# Nanobody mutations against heat shock protein 15

Target, heat shock protein 15: MASPESSSPAPIRADVWLWAARFFKTRSLAKQAIDGGKIDLNDGSCKPAKAVHVGDVFRISRGEERLEVEVLALSDKRGPASAAQALYRESEASIAARDAAKAQRKLVGAMAPPGRPDKQARRELRRLKDFM

Starting nanobody binder, numbered sequentially: QLQLVESGGGLVQPGGSLRLSCEASGFILGRSSTYWYRQAPGKQRELVAFITSRGYTKYADSVKGRFTISRDNAKNTVYLQMNSLRPEDTAIYYCAKREVTFTSFEKYWGKGTPVTVSS

Predicted starting complex, target first:
């Protein structure tokens, strides 16, 4: 096997899989997200070392984004974006929600005051984005 | 509004079979995962099985080989076929569905359908 991302019988840790699939830039960040309650696996909480299997469903809170993905393949290696995208399939509802969030961010950005906003203005702009 | 309605529960003897149904209104079940949970008296609600939008199925170890989850997209219904029932399968069975919005992960529950396995 040229790549370990195939359906191997060896279990892969949740923190490793989330990193390999490029949801987080580092394994440490993936672990922090899991410990912070940002990750559901199969509609339940998980620990960083929880074994991941093909067909598992992750729900991932990442910044202002919410993703729901089905595991298609296992990997303990972080490859390019195309290889990472082959590890999972995002649900239609998740894609629509992310697209709506992107559109809302662009609308709020287009309404921003001219120039660089101060700390208070940035806080208020962020609040508006979250509300809309 | 999104609604999940379970049916098919009842009283059955050990070794018997039941087929539970979860019919949805207000959405299409096949576009996301659908879950069966159960809750016995005094116990936490536990995941029994789920089916993904692609049709992948997964089962709790305690029910593997005895229970089968399936979906009929034309009827917008998910089923749980329960065979070789045991007294420890006695519980209220719930259908559940997650939705993703740009502000939250939502979870919807049916009202539940009771299953009693007793001689």
């Amino acid at each position: 096997m040229a790549s370990p991302e195939s359906s191997s019988p060896a279990p892969i840790r949740a923190d490793v899989w989330l990193w390999a699939a490029r949801f987080f830039k580092t394994r440490s960040l993936a672990k922090q997200a899991i410990d912070g309650g940002k990750i559901d696996l199969n509609d339940g909480s998980c620990k960083p070392a929880k074994a991941v299997h093909v067909g598992d469903v992750f729900r991932i809170s990442r910044g202002e984004e919410r993703l729901e993905v089905e595991v298609l393949a296992l990997s303990d290696k972080r490859g390019p974006a195309s290889a990472a995208q082959a590890l999972y399939r995002e649900s239609e509802a998740s894609i629509a929600a992310r697209d709506a969030a992107k559109a809302q961010r662009k609308l709020v950005g287009a309404m921003a005051p001219p120039g660089r906003p101060d700390k208070q203005a940035r806080r208020e702009l962020r609040r508006l984005k979250d509300f809309m | 509004q999104l609604q999940l309605v379970e049916s098919g529960g009842g009283l059955v003897q050990p070794g018997g079979s039941l087929r539970l149904s979860c019919e949805a209104s207000g959405f299409i079940l096949g576009r996301s995962s659908t879950y069966w949970y159960r809750q016995a008296p005094g116990k936490q609600r536990e995941l029994v099985a789920f089916i993904t939008s692609r049709g992948y199925t997964k089962y709790a170890d305690s029910v593997k080989g005895r229970f089968t989850i399936s979906r009929d997209n034309a009827k917008n219904t998910v089923y749980l076929q329960m065979n070789s029932l045991r007294p420890e399968d006695t519980a209220i069975y719930y259908c559940a569905k997650r939705e993703v919005t740009f502000t939250s992960f939502e979870k919807y529950w049916g009202k539940g359908t009771p299953v009693t396995v007793s001689s």

All structures and binding outcomes here were predicted, not measured experimentally.

## Trial 1

Changing Y to R at position 35 and F to W at position 105 gave a far poorer predicted binder than the starting design. Binder Y35 had hydrogen-bonded to target R59, while binder F105 lay against target R59, I60, R66 and L67. The variant could not be placed reliably. Repulsion from target R59 was plausible, but neither mutation was isolated.

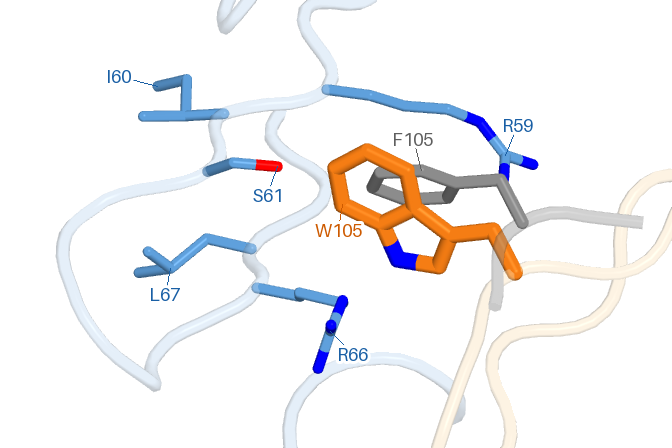
F (gray) to W (orange) at position 105, with target R59, I60, R66 and L67 (blue). In every panel, a dashed line is a polar contact in that particular model; only those that persist from model to model count as bonds in the text.

## Trial 2

T to G at position 103 left predicted binding essentially unchanged. Both residues hydrogen-bonded to target R66 through their backbone, suggesting that the threonine side chain was dispensable.

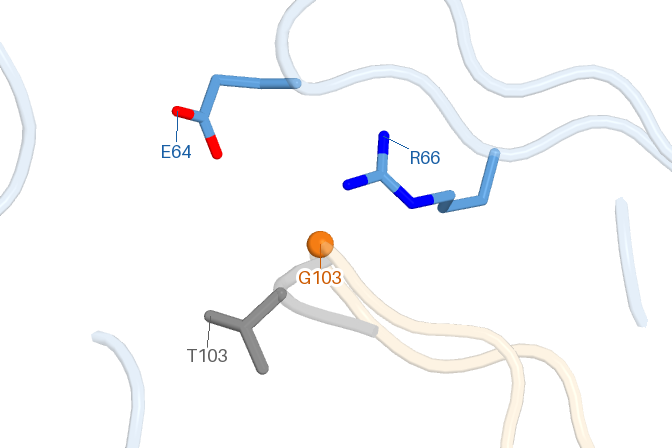
T to G at position 103 near target E64 and R66, with the old binder superposed on the new pose.

## Trial 3

S to Y at position 32 was expected to hurt. The serine had grazed target E68, whereas the tyrosine rested against target A93. These contacts did not explain the decline.

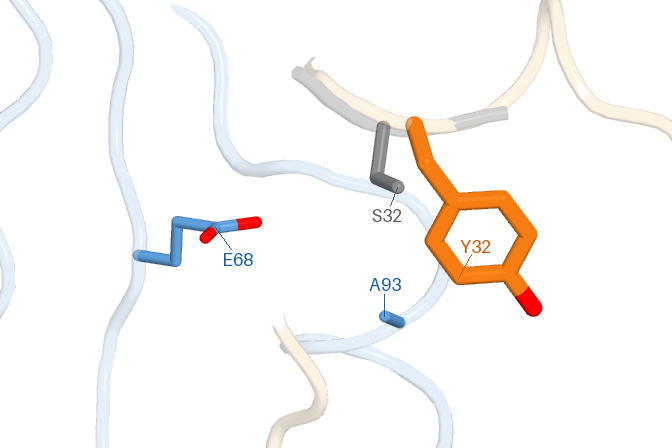
S to Y at position 32, with target E68 and A93.

## Trial 4

With T to Y at position 52 and S to W at position 104, the nanobody was much less likely to bind, by the model. Binder T52 had hydrogen-bonded to target E70, and binder S104 had brushed target R66. No dependable complex emerged, perhaps because the hydrogen bond was lost or either ring was too bulky.

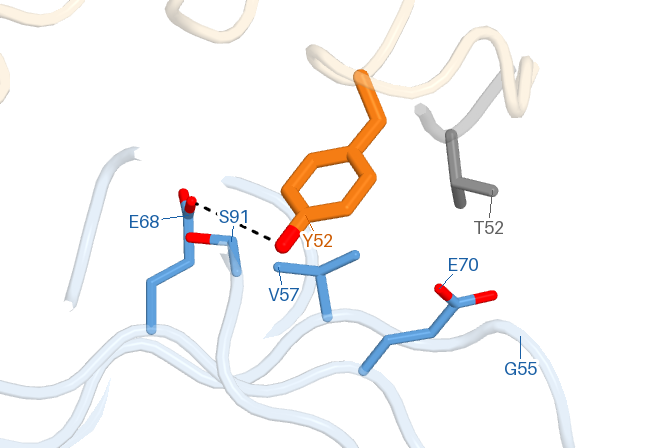
T to Y at position 52, with target V57, E68 and E70.

## Trial 5

R to Y at position 54, E to L at position 99 and T to D at position 103 were together expected to hurt greatly. Binder R54 had formed a salt bridge with target E70, binder E99 had skimmed target A93, and binder T103's backbone had bonded to target R66. The new arrangement was uncertain; losing the charge pair may have contributed.

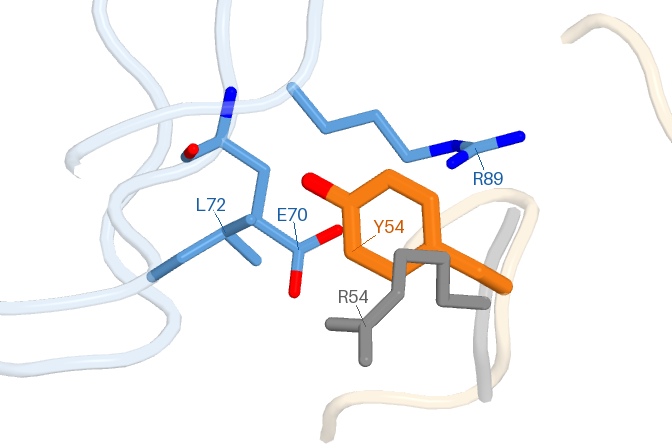
R to Y at position 54 near target E70, L72 and R89, with the variant superposed on the earlier pose.

## Trial 6

V to I at position 100 and F to W at position 105 produced a better predicted binder, which became the current lead. Binder I100 retained contact with target S94 and A97 but not R66 or E68, while binder W105 additionally reached target S61. Binder R31 gained main-chain hydrogen bonds with target E92 and A93, and binder R98 lost its salt bridge to target D40. The larger side chains may have reseated the loops, although their contributions were not separated.

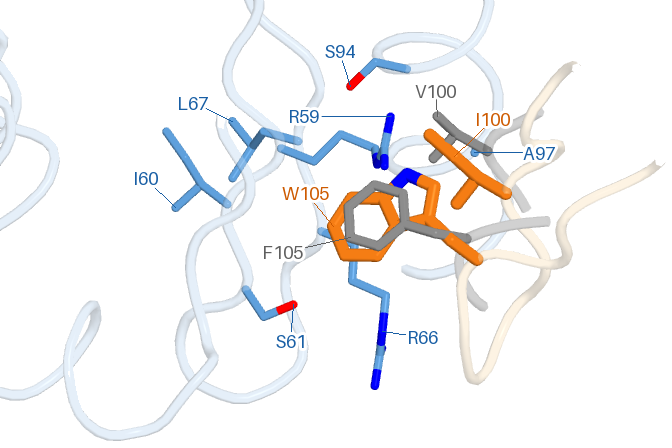
V to I at position 100 and F to W at position 105, with target R59, S61, S94 and A97.

## Trial 7

The variant with F to L at position 50 and F to R at position 102 was expected to be a much weaker binder than the current lead. Binder F50 had contacted target N42, and binder F102 had lain along target helix residues A100, A101 and Q104. Without a trustworthy structure, the cause remained unresolved.

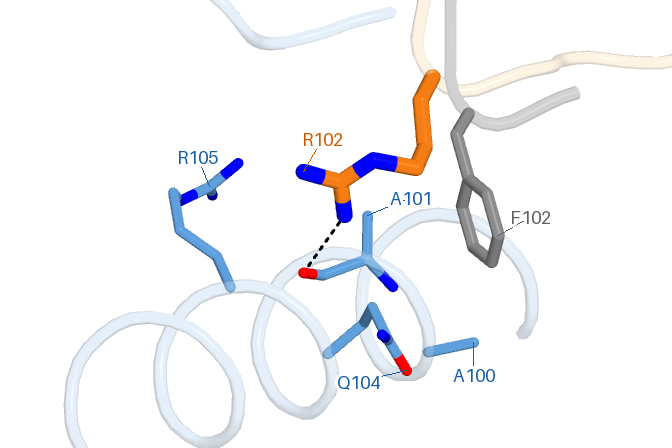
F to R at position 102, with target A100, A101, Q104 and R105.

## Trial 8

Combining R to Y at position 98, T to G at position 103 and W to F at position 105 made binding far less likely, by the model. Binder R98 had paired with target D43, binder T103 had bonded to target R66, and binder W105 had covered the target patch around I60. The variant's placement was unreliable, and no single mutation could be blamed.

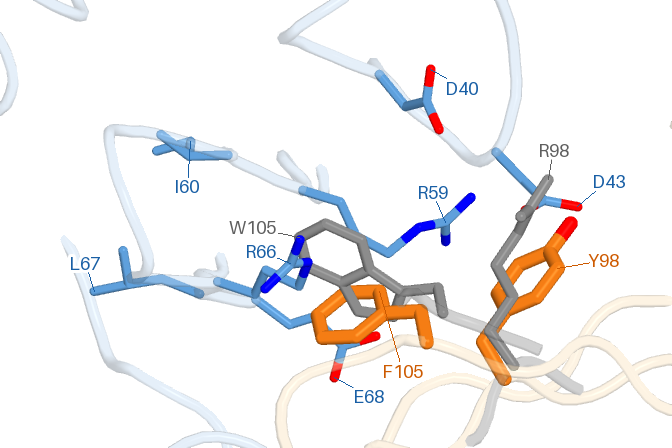
R to Y at position 98 and W to F at position 105, superposed on the earlier pose near target D43, R59 and I60.

## Trial 9

S to E at position 104 with W to F at position 105 yielded a poorer predicted binder. Binder position 104 still only grazed target R66, and the smaller ring lost target S61. Binder Y35 gained packing against target R59, and binder R98 regained its salt bridge to target D40. These mixed changes offered no clear explanation.

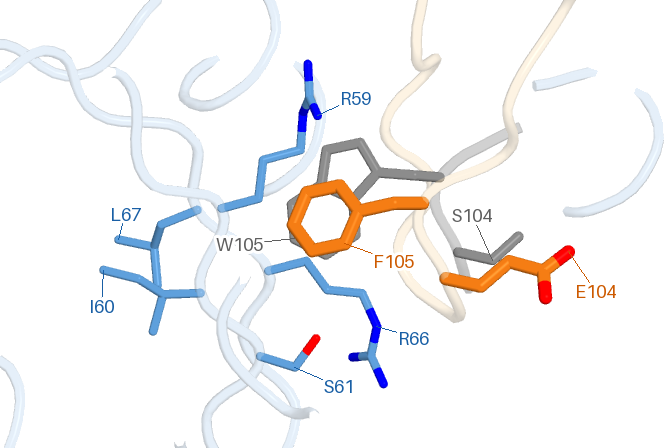
S to E at position 104 and W to F at position 105, with target R59, S61 and R66.

## Trial 10

After F to Q at position 102, predicted binding was about the same. The ring's helix packing gave way to a hydrogen bond with target Q104, a backbone bond to target R66 and contact with target K129, possibly an even exchange. The mutation was not kept.

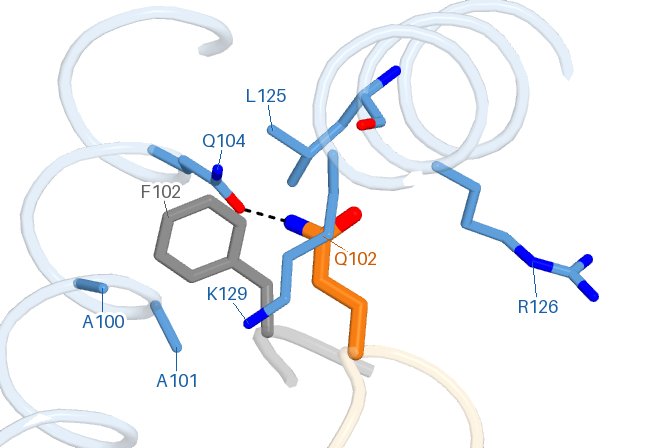
F to Q at position 102, with target A101, Q104 and K129.

## Trial 11

K to I at position 58 was expected to hurt severely. Binder K58 had formed a salt bridge with target D56, which isoleucine could not replace. No convincing complex was obtained, suggesting that the lysine helped anchor the nanobody.

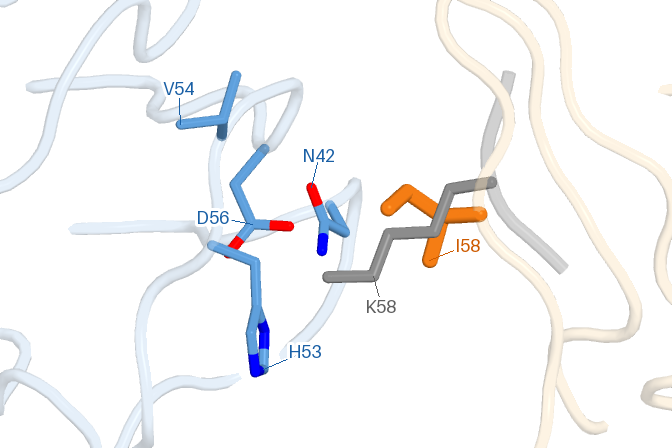
K to I at position 58, with target V54 and D56.

## Trial 12

With R to D at position 31, F to Q at position 102 and W to F at position 105, the design was expected to be a stronger binder and became the current lead. Binder D31 kept the main-chain bonds to target E92 and A93, shifting its packing from the former to the latter. Binder Q102 made only glancing contacts, and binder F105 lost target S61. Aspartate may have suited the partial positive charge at the start of the target helix, but it was not tested alone.

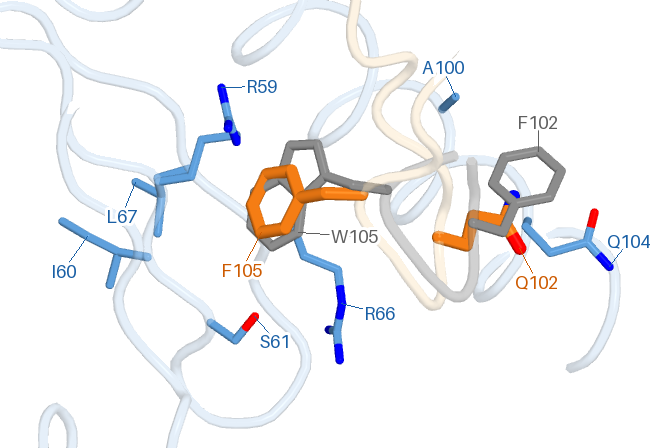
F to Q at position 102 and W to F at position 105, with target R59, S61, R66 and Q104.

## Trial 13

S to Y at position 32 plus Y to I at position 56 gave a far poorer predicted binder. Binder S32 had touched the target only lightly, while binder Y56 had rested on target V54 and G55, hydrogen-bonding to the former's backbone. The resulting geometry was uncertain. Isoleucine lacked the bonding hydroxyl, and binder Y32 had already been unfavorable alone, so both may have contributed.

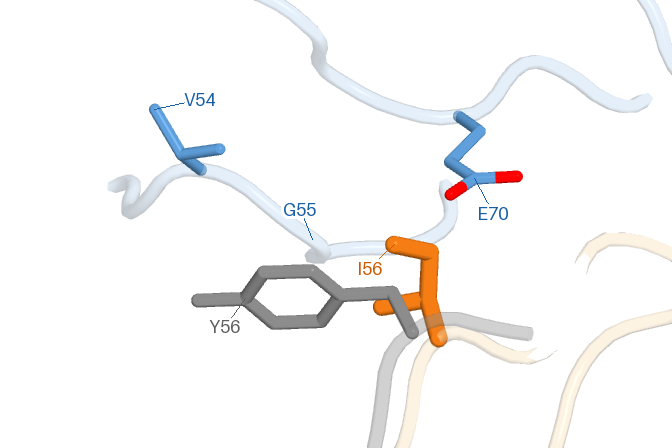
Y to I at position 56, with target V54, G55 and E70.

## Trial 14

T to I at position 52 left the nanobody much less likely to bind, by the model. Binder T52 had nestled against target V57 and hydrogen-bonded to target E70. As with tyrosine here, no reliable placement followed, suggesting a need for a small hydroxyl-bearing side chain.

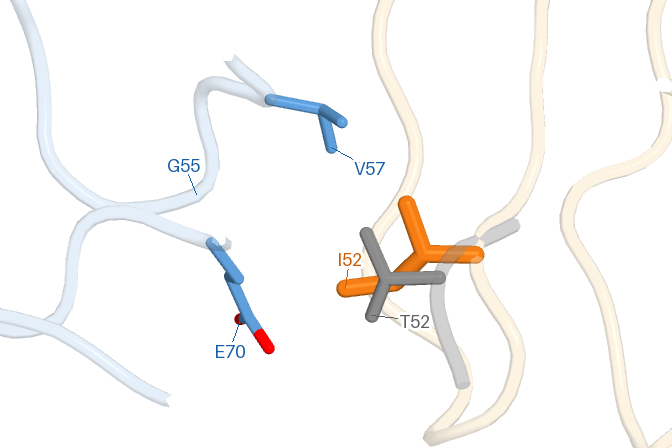
T to I at position 52, with target G55, V57 and E70.

## Trial 15

S to A at position 33, Q to G at position 102 and T to G at position 103 made little predicted difference, and the current lead stood. Binder A33 replaced faint contacts with a backbone bond to target E68, binder G102 had no persistent partner, and binder G103 preserved the backbone bond to target R66. Binder T52 lost contact with target V57. The removed side chains apparently contributed little overall.

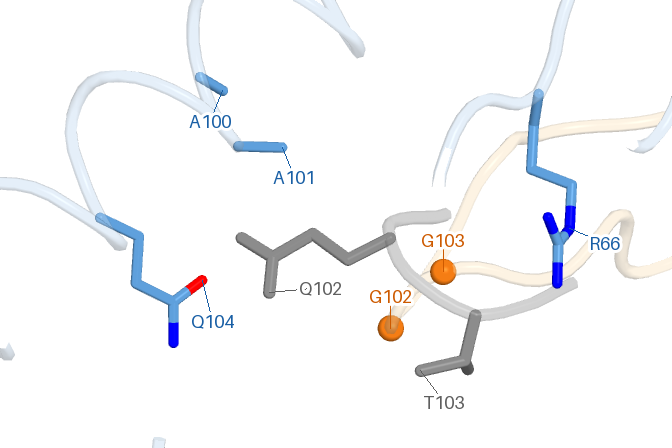
Q to G at position 102 and T to G at position 103, with target R66, A101 and Q104.

## Trial 16

R to Y at position 98 was expected to help and was carried forward. Binder R98 had formed a salt bridge with target D43 but sat near positively charged target R59. Tyrosine stayed against R59 and hydrogen-bonded to it, plausibly relieving repulsion. Binder Y37 and L47 now lay against target D43, which lost its contact with binder Y35 and its hydrogen bond to binder Y37. Binder T52 no longer rested against target V57.

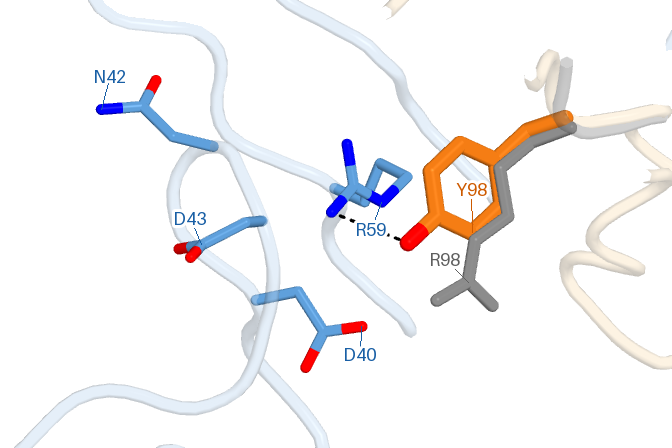
R to Y at position 98, with target D40, N42, D43 and R59.

## Final design and target preferences

Trial 16 gave the best design, a far better predicted binder than the start. It carried R to D at position 31, R to Y at position 98, V to I at position 100 and F to Q at position 102.

Final sequence: QLQLVESGGGLVQPGGSLRLSCEASGFILGDSSTYWYRQAPGKQRELVAFITSRGYTKYADSVKGRFTISRDNAKNTVYLQMNSLRPEDTAIYYCAKYEITQTSFEKYWGKGTPVTVSS

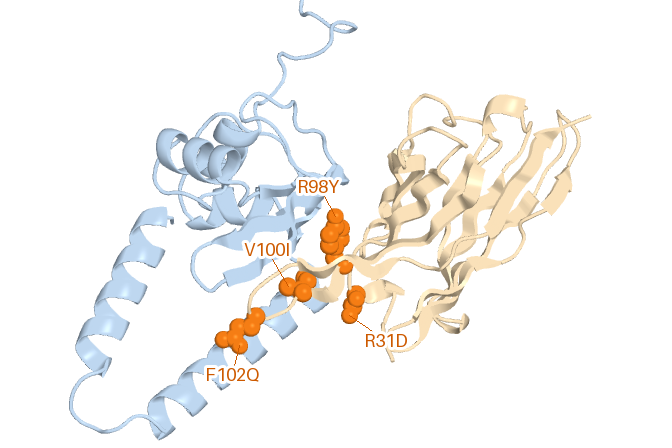
The final complex, with the target pale blue, the binder pale orange and side chains differing from the start as orange spheres.

The predictions favored a small hydrogen-bonding residue at binder position 52 facing target E70, a positive one at binder position 58 facing target D56, and neutral tyrosine at binder position 98 facing target R59. Single mutations supported each preference.

Combined mutations gave less direct support for binder Y35, F50, R54 and Y56, for binder D31 and hydrophobic I100 against the target helix, and for an aromatic ring at binder position 105 over the target strands. Binder positions 102 and 103 tolerated glycine, the latter bonding through its backbone.

The predictions disfavored tyrosine at binder position 32, bulkier replacements for binder T52, loss of the charge on binder K58, and arginine beside target R59.